User: A tryptophan sits among the helices and loops of this site, on a HEAT repeat domain-containing protein from an unclassified Pseudomonas. How does a nanobody meet it?

The target, possibly one domain of the protein: MTSNLEQKVTSAIHAFCEAAIEKGTFASPAKKDHQLHKIMSTAVNELRTFGSYGLSALKDIMQHESPYVRIWAATEMLTNGDETAKAVLISLAAEEGLLGASAKAVLNEHVKGRLRSPFSVSKT

The starting nanobody: QVQLQESGGGLVQAGGSLRLSCAASGSISSTDRMGWYRQAPGKQREFVAISVGETTSYAGSVKGRFTISRDNAKNTVYLQMNSLEPEDTAVYYCNVEQGYFNYWGQGTQVTVSA

Backbone model:
């Protein structure tokens, strides 16, 4: 039981991180960028099915070595009401470039009460 | 899908100015992230400027010389490039992020001669 669940969470986290890094590192064509985002959404939705165990795994990668992983994980966790994600986004917002501007935008939307999960899935 | 069309590139002498334009298909809002990147031969594509909401941000190498602006009525983003240097020579790409998805244009060549 535990090892099967642990394997599923590990696989979802790996898929999420790998896709986030590729999405952020390379200026991919739109089709590839959207495919990478779908991989991330699938991983997050699977983690959601595991309740607090899956959520804890997503929270842990807010400390990932890659800032491309950190920004997406922190954005999702902030939409879940985890205020510790705010500190992660503030730190990222201090960076120059696209990453910093994106983190600032996420924080602004949060303050305005308009931040939505980047990984909402259509049922259809 | 958002489609982007850049224009305004060309050849200019050092110290000169150019204005790049990028027209986007469909509606873009002030909360969609629009920006400019550039890629010189043999180098990775690098960030130049971004505009989202009330926030603008620039690469350190262009700050004070380049200005990003938007005309939301025309779905167009601009890059005003002043005091151009040979090191600014690159293909300039327009970028839009809408709903967490990135879209890129084909690029426009800017060449700055000494």
């Amino acid at each position: 039981m535990t090892s099967n669940l642990e394997q599923k969470v590990t696989s979802a986290i790996h898929a999420f991180c790998e896709a986030a890094i590729e999405k952020g590192t390379f200026a991919s064509p739109a089709k590839k960028d959207h495919q990478l985002h779908k991989i991330m959404s699938t991983a997050v939705n699977e983690l959601r099915t595991f309740g607090s165990y899956g959520l804890s795994a997503l929270k842990d990668i807010m400390q990932h070595e890659s800032p491309y992983v950190r920004i997406w994980a922190a954005t999702e966790m902030l939409t879940n009401g985890d205020e510790t994600a705010k500190a992660v986004l503030i730190s990222l917002a201090a960076e120059e470039g696209l990453l910093g501007a994106s983190a600032k935008a996420v924080l602004n939307e949060h303050v305005k009460g308009r931040l939505r999960s980047p990984f909402s899935v259509s049922k259809t | 899908q958002v489609q982007l069309q850049e224009s305004g590139g060309g050849l200019v002498q050092a110290g000169g100015s150019l204005r790049l334009s990028c027209a986007a298909s469909g509606s873009i809002s002030s909360t969609d992230r629009m920006g400019w990147y550039r890629q010189a031969p043999g180098k990775q594509r690098e960030f130049v400027a971004i505009s989202v909401g009330e926030t603008t941000s620039y690469a350190g190498s262009v700050k004070g010389r380049f200005t990003i602006s938007r005309d939301n009525a025309k779905n167009t983003v601009y890059l005003q490039m002043n005091s151009l240097e040979p090191e600014d020579t690159a293909v300039y790409y327009c970028n839009v992020e809408q709903g967490y998805f990135n879209y890129w244009g084909q690029g426009t060549q800017v060449t700055v001669s000494a």

Model: Numbering sequentially along each chain, the target's Trp72 meets Tyr100 in the nanobody's CDR3 loop. CDR2 lies against the target's Leu98, Ala101 and Ala105, while framework residues reach its Ala27 and Gly97. All structures and outcomes here are computed, and none has been tested experimentally.

User: With this design as the template, what does Tyr100 to His do?

Model: It gives a predicted loss. Tyrosine rests against the target's His37, Trp72 and Pro118, and forms hydrogen bonds to Lys23 through its backbone and to the Arg116 backbone through its hydroxyl. The variant has no reliable pose, perhaps because histidine's shorter side chain cannot span these partners.

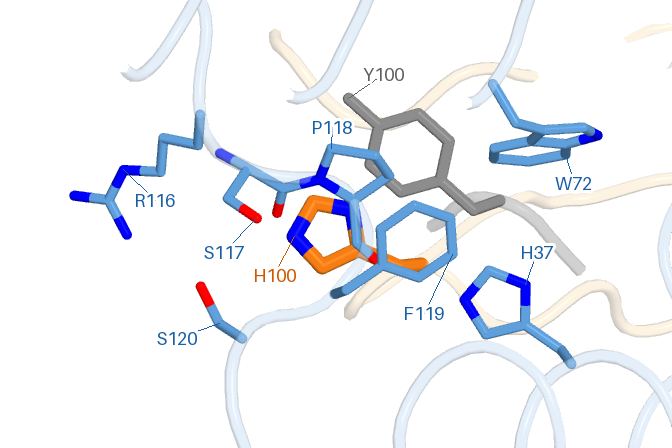
Tyr100 to His near His37, Trp72 and Arg116, with the old side chain gray, the new one orange and target residues blue. These views use one predicted model apiece and draw its polar contacts as dashes; the text counts only contacts that most of the models share.

User: And Tyr100 to Phe?

Model: This variant is predicted to bind worse, and its placement is uncertain. Phenylalanine keeps the ring and lacks only the hydroxyl, which suggests that the bond to the target's Arg116 backbone matters.

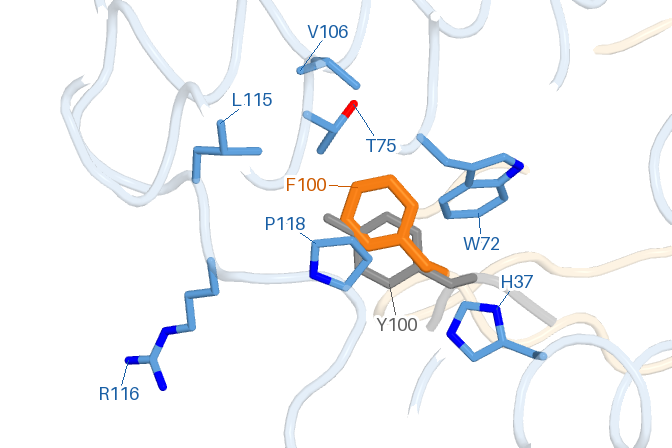
Tyr100 to Phe beside the target's His37, Trp72 and Arg116.

User: What about Tyr100 to Gln?

Model: The predicted effect is negative, with no dependable pose. Glutamine can donate a hydrogen bond, but has no ring to set against the target's His37 and Trp72.

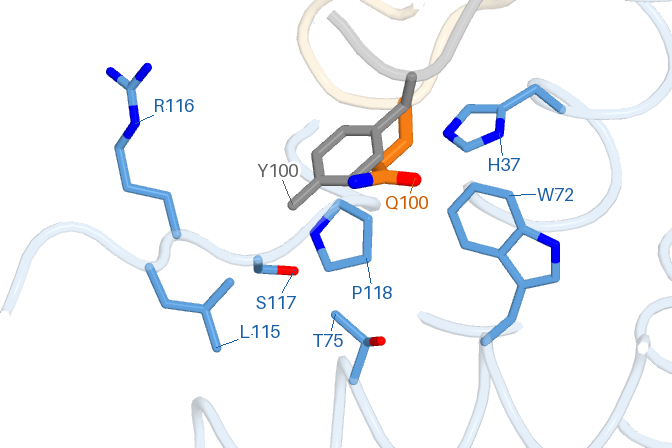
Tyr100 to Gln with the target's His37, Trp72 and Pro118.

User: How does Tyr100 to Arg fare?

Model: It is expected to be a weaker binder, and its position is unresolved. Arginine is long, but flexible and charged, probably a poor substitute for a rigid ring near the target's Lys23.

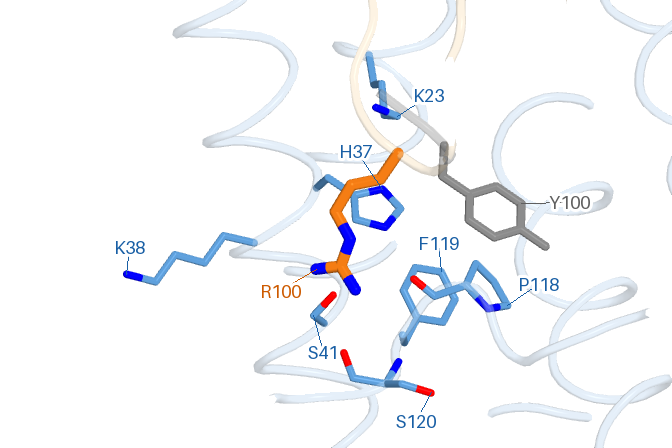
Tyr100 to Arg, overlaid on the template's pose, near the target's Lys23, His37 and Lys38.

User: Tyr100 to Val?

Model: That is a predicted loss, without a trustworthy pose. Valine is hydrophobic, but likely too short to cover the target's Trp72 and Pro118 as tyrosine does.

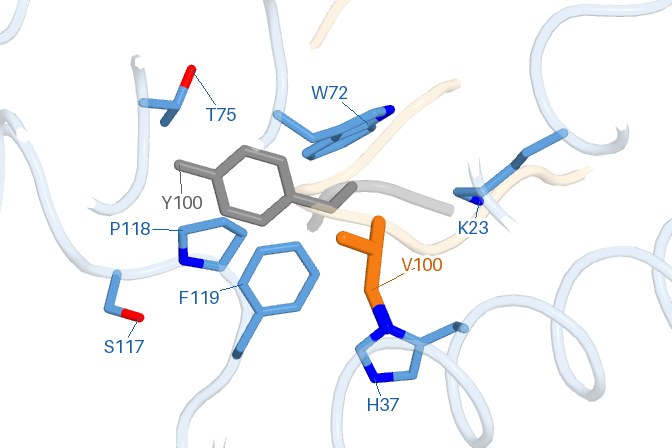
Tyr100 to Val near the target's His37, Trp72 and Pro118.

User: What happens with Tyr100 to Asn?

Model: Predicted binding is worse, and no clear arrangement emerges. Asparagine's amide sits close to the main chain, presumably too far back to replace the hydroxyl at the target's Arg116.

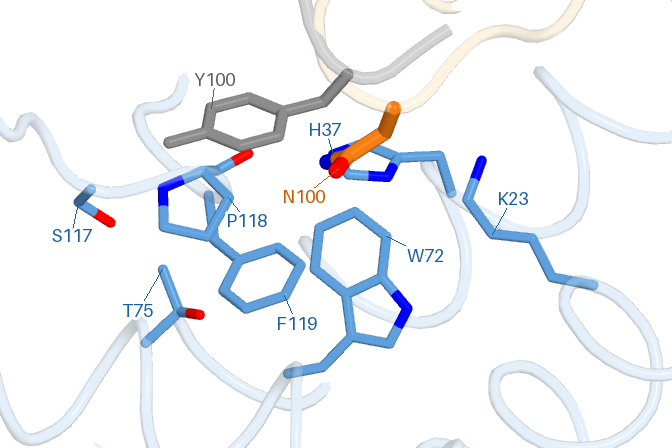
Tyr100 to Asn, superimposed on the template's pose, with the target's Lys23, His37 and Trp72.

User: Further along CDR3, what about Asn102 to Ile?

Model: The predicted effect is negative. The nanobody's Asn102 lies against the target's Asp33 and hydrogen-bonds to it through its backbone. The variant cannot be placed reliably, possibly because a branched, greasy side chain suits that acidic neighbor poorly.

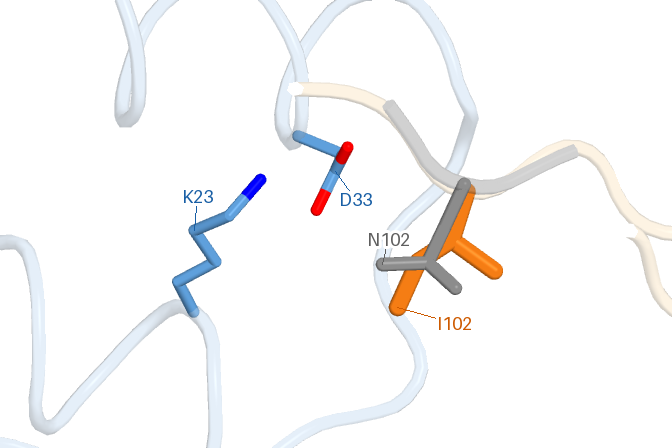
Asn102 to Ile, overlaid on the template's pose, near the target's Lys23 and Asp33.

User: And Tyr100 to Ile?

Model: A weaker binder is expected, with its pose in doubt. Isoleucine offers hydrophobic bulk, but neither a flat face for the target's Trp72 nor a donor for Arg116.

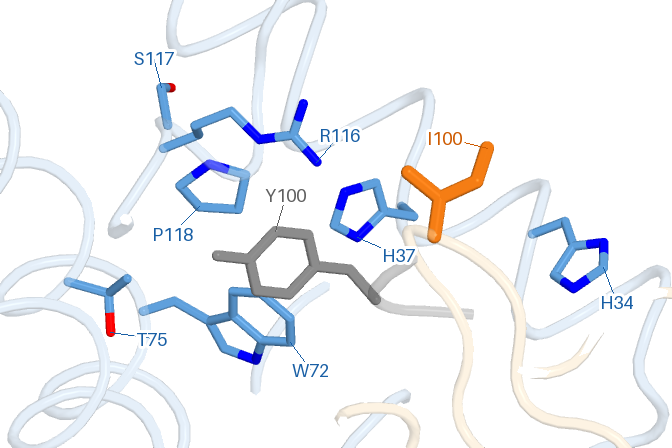
Tyr100 to Ile, set on the template's pose, with the target's His37, Trp72 and Arg116.

User: What does Tyr100 to Glu do?

Model: It brings a predicted loss and no settled pose. Any attraction to the target's Lys23 apparently fails to make up for putting a charge where the ring lay.

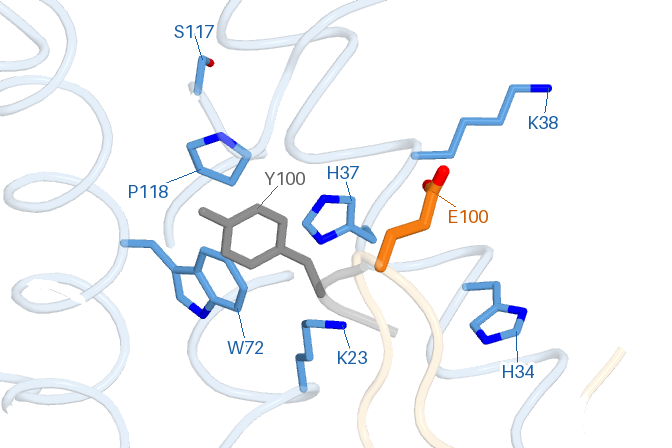
Tyr100 to Glu, superimposed on the template's pose, near the target's Lys23, His37 and Lys38.

User: How about Phe101 to Gly?

Model: The variant is predicted to bind worse. The nanobody's Phe101 leans on the target's His34 and His37. Glycine removes that ring and may loosen CDR3, either of which could explain why the pose becomes uncertain.

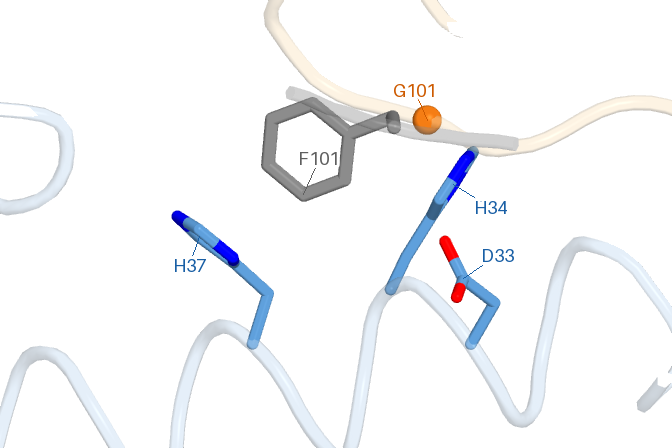
Phe101 to Gly, overlaid on the template's pose, with the target's Asp33, His34 and His37.

User: Tyr100 to Ala?

Model: The predicted effect is negative, and the placement unreliable. Alanine retains the backbone that bonds to the target's Lys23, so that bond alone seems insufficient.

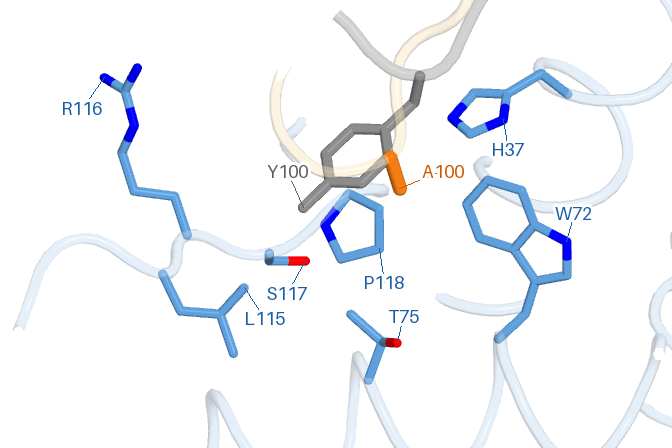
Tyr100 to Ala near the target's His37, Trp72 and Pro118.

User: And Tyr100 to Met?

Model: This is expected to be a weaker binder, again lacking a firm pose. Methionine can mold itself against rings like the target's Trp72, but the position appears to need tyrosine's ring and hydroxyl together.

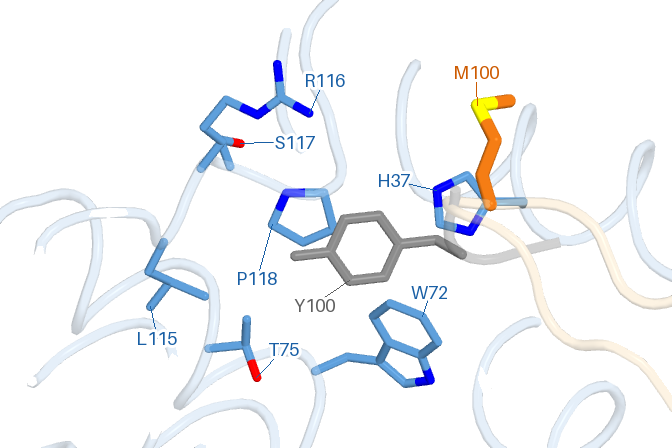
Tyr100 to Met, set on the template's pose, with the target's His37, Trp72 and Arg116.

User: In CDR2, what does Tyr58 to Arg do?

Model: It is a predicted loss. The nanobody's Tyr58 has no consistent contact with the target, yet the variant's pose is uncertain. The contacts do not explain this, though the mutation might disturb the nanobody's own structure.

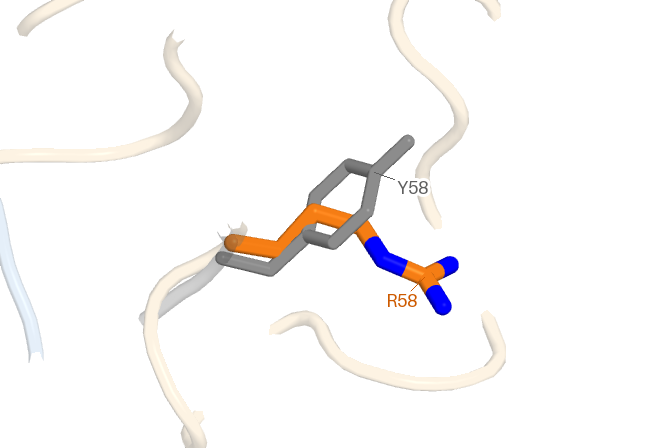
Tyr58 to Arg, overlaid on the template's pose, with no target residue close enough to draw.

User: What about Tyr103 to Ala?

Model: Binding is predicted to be worse, with no convincing pose. Tyr103 in CDR3 rests on the target's His34, and a methyl group probably cannot supply that contact. The template remains the starting design.

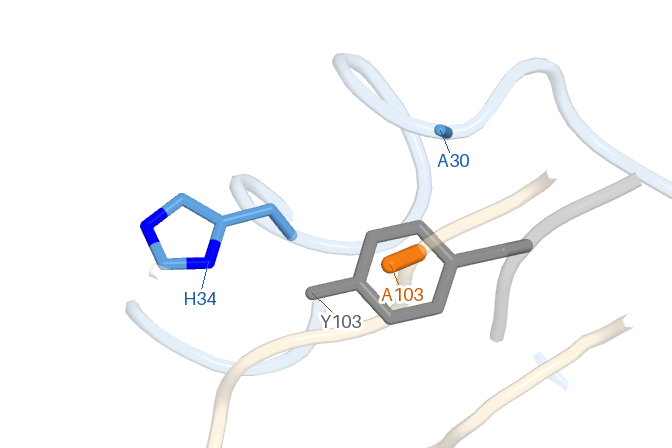
Tyr103 to Ala beside the target's Ala30 and His34.

User: How does Thr55 to Ile fare?

Model: It gives a large predicted gain and becomes the template. Threonine at this CDR2 position only grazes the target's Lys104 and Asn108, whereas isoleucine settles against its Ala101, Lys104 and Ala105. Two alanines and the hydrocarbon stem of a lysine offer a nonpolar patch on the helix, which likely suits the larger, hydrophobic side chain. Elsewhere, the nanobody's framework Trp104 gains contact with the target's Pro29.

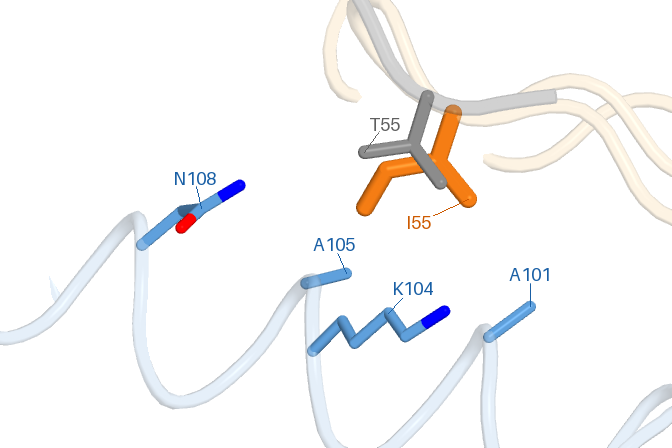
Thr55 to Ile with the target's Ala101, Lys104, Ala105 and Asn108.

User: On that template, what does Phe101 to Tyr do?

Model: The variant is predicted to bind better, and the mutation is kept. Tyrosine lies against the target's His34 and His37 just as phenylalanine does, so the contacts leave the gain unexplained. Its hydroxyl may suit the polar surroundings while preserving the ring that glycine lacks.

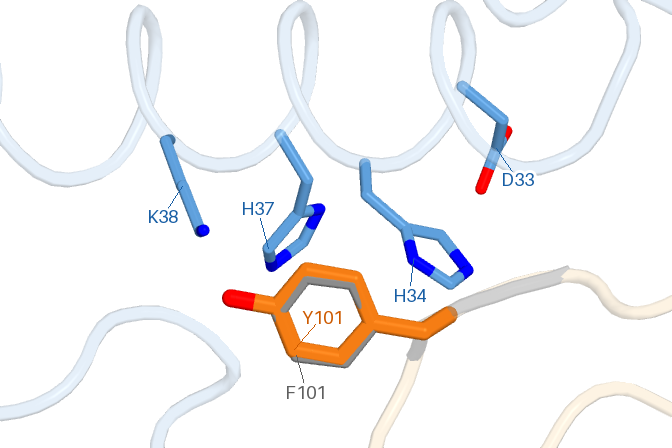
Phe101 to Tyr near the target's Asp33, His34, His37 and Lys38.

User: Which design is best overall?

Model: The one carrying Thr55 to Ile and Phe101 to Tyr. It is expected to be a much stronger binder than the start, and its interface is modelled with confidence.

Its sequence: QVQLQESGGGLVQAGGSLRLSCAASGSISSTDRMGWYRQAPGKQREFVAISVGEITSYAGSVKGRFTISRDNAKNTVYLQMNSLEPEDTAVYYCNVEQGYYNYWGQGTQVTVSA

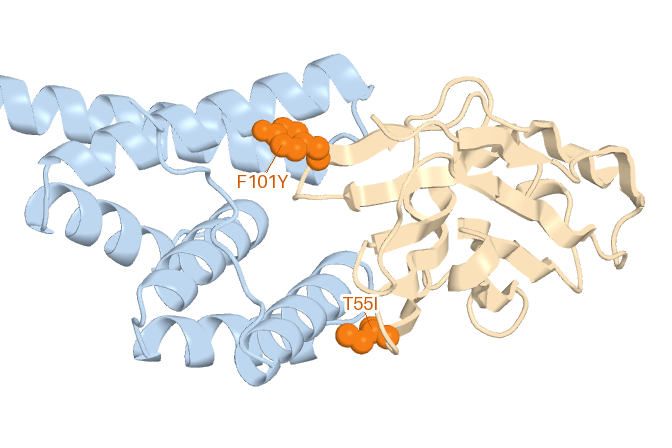
The final complex, with the target pale blue, the nanobody pale orange and side chains that differ from the start as orange spheres.

User: What does this target want from a binder?

Model: The predictions favor an aromatic CDR3. Tyrosine at position 100 sets its ring against the target's His37, Trp72 and Pro118 and its hydroxyl on the Arg116 backbone. Position 101 favors a ring against the target's histidines, preferably tyrosine, and Tyr103 adds contact with His34. Between them, the small, polar Asn102 hydrogen-bonds to the target's Asp33 in the final model.

In CDR2, the predictions favor hydrophobic Ile55, which joins Ile50 and Val52 over the target's Ala101 and Ala105. The framework also takes part, with Trp104 against the target's Ala27, Pro29 and Ala30 and Lys63 forming a salt bridge to its Glu96, although no variant tests these residues.

The changes predicted to weaken binding, and so to avoid, are replacing the nanobody's Tyr100, even with phenylalanine, stripping the rings from positions 101 or 103, and putting isoleucine at 102 or arginine at 58.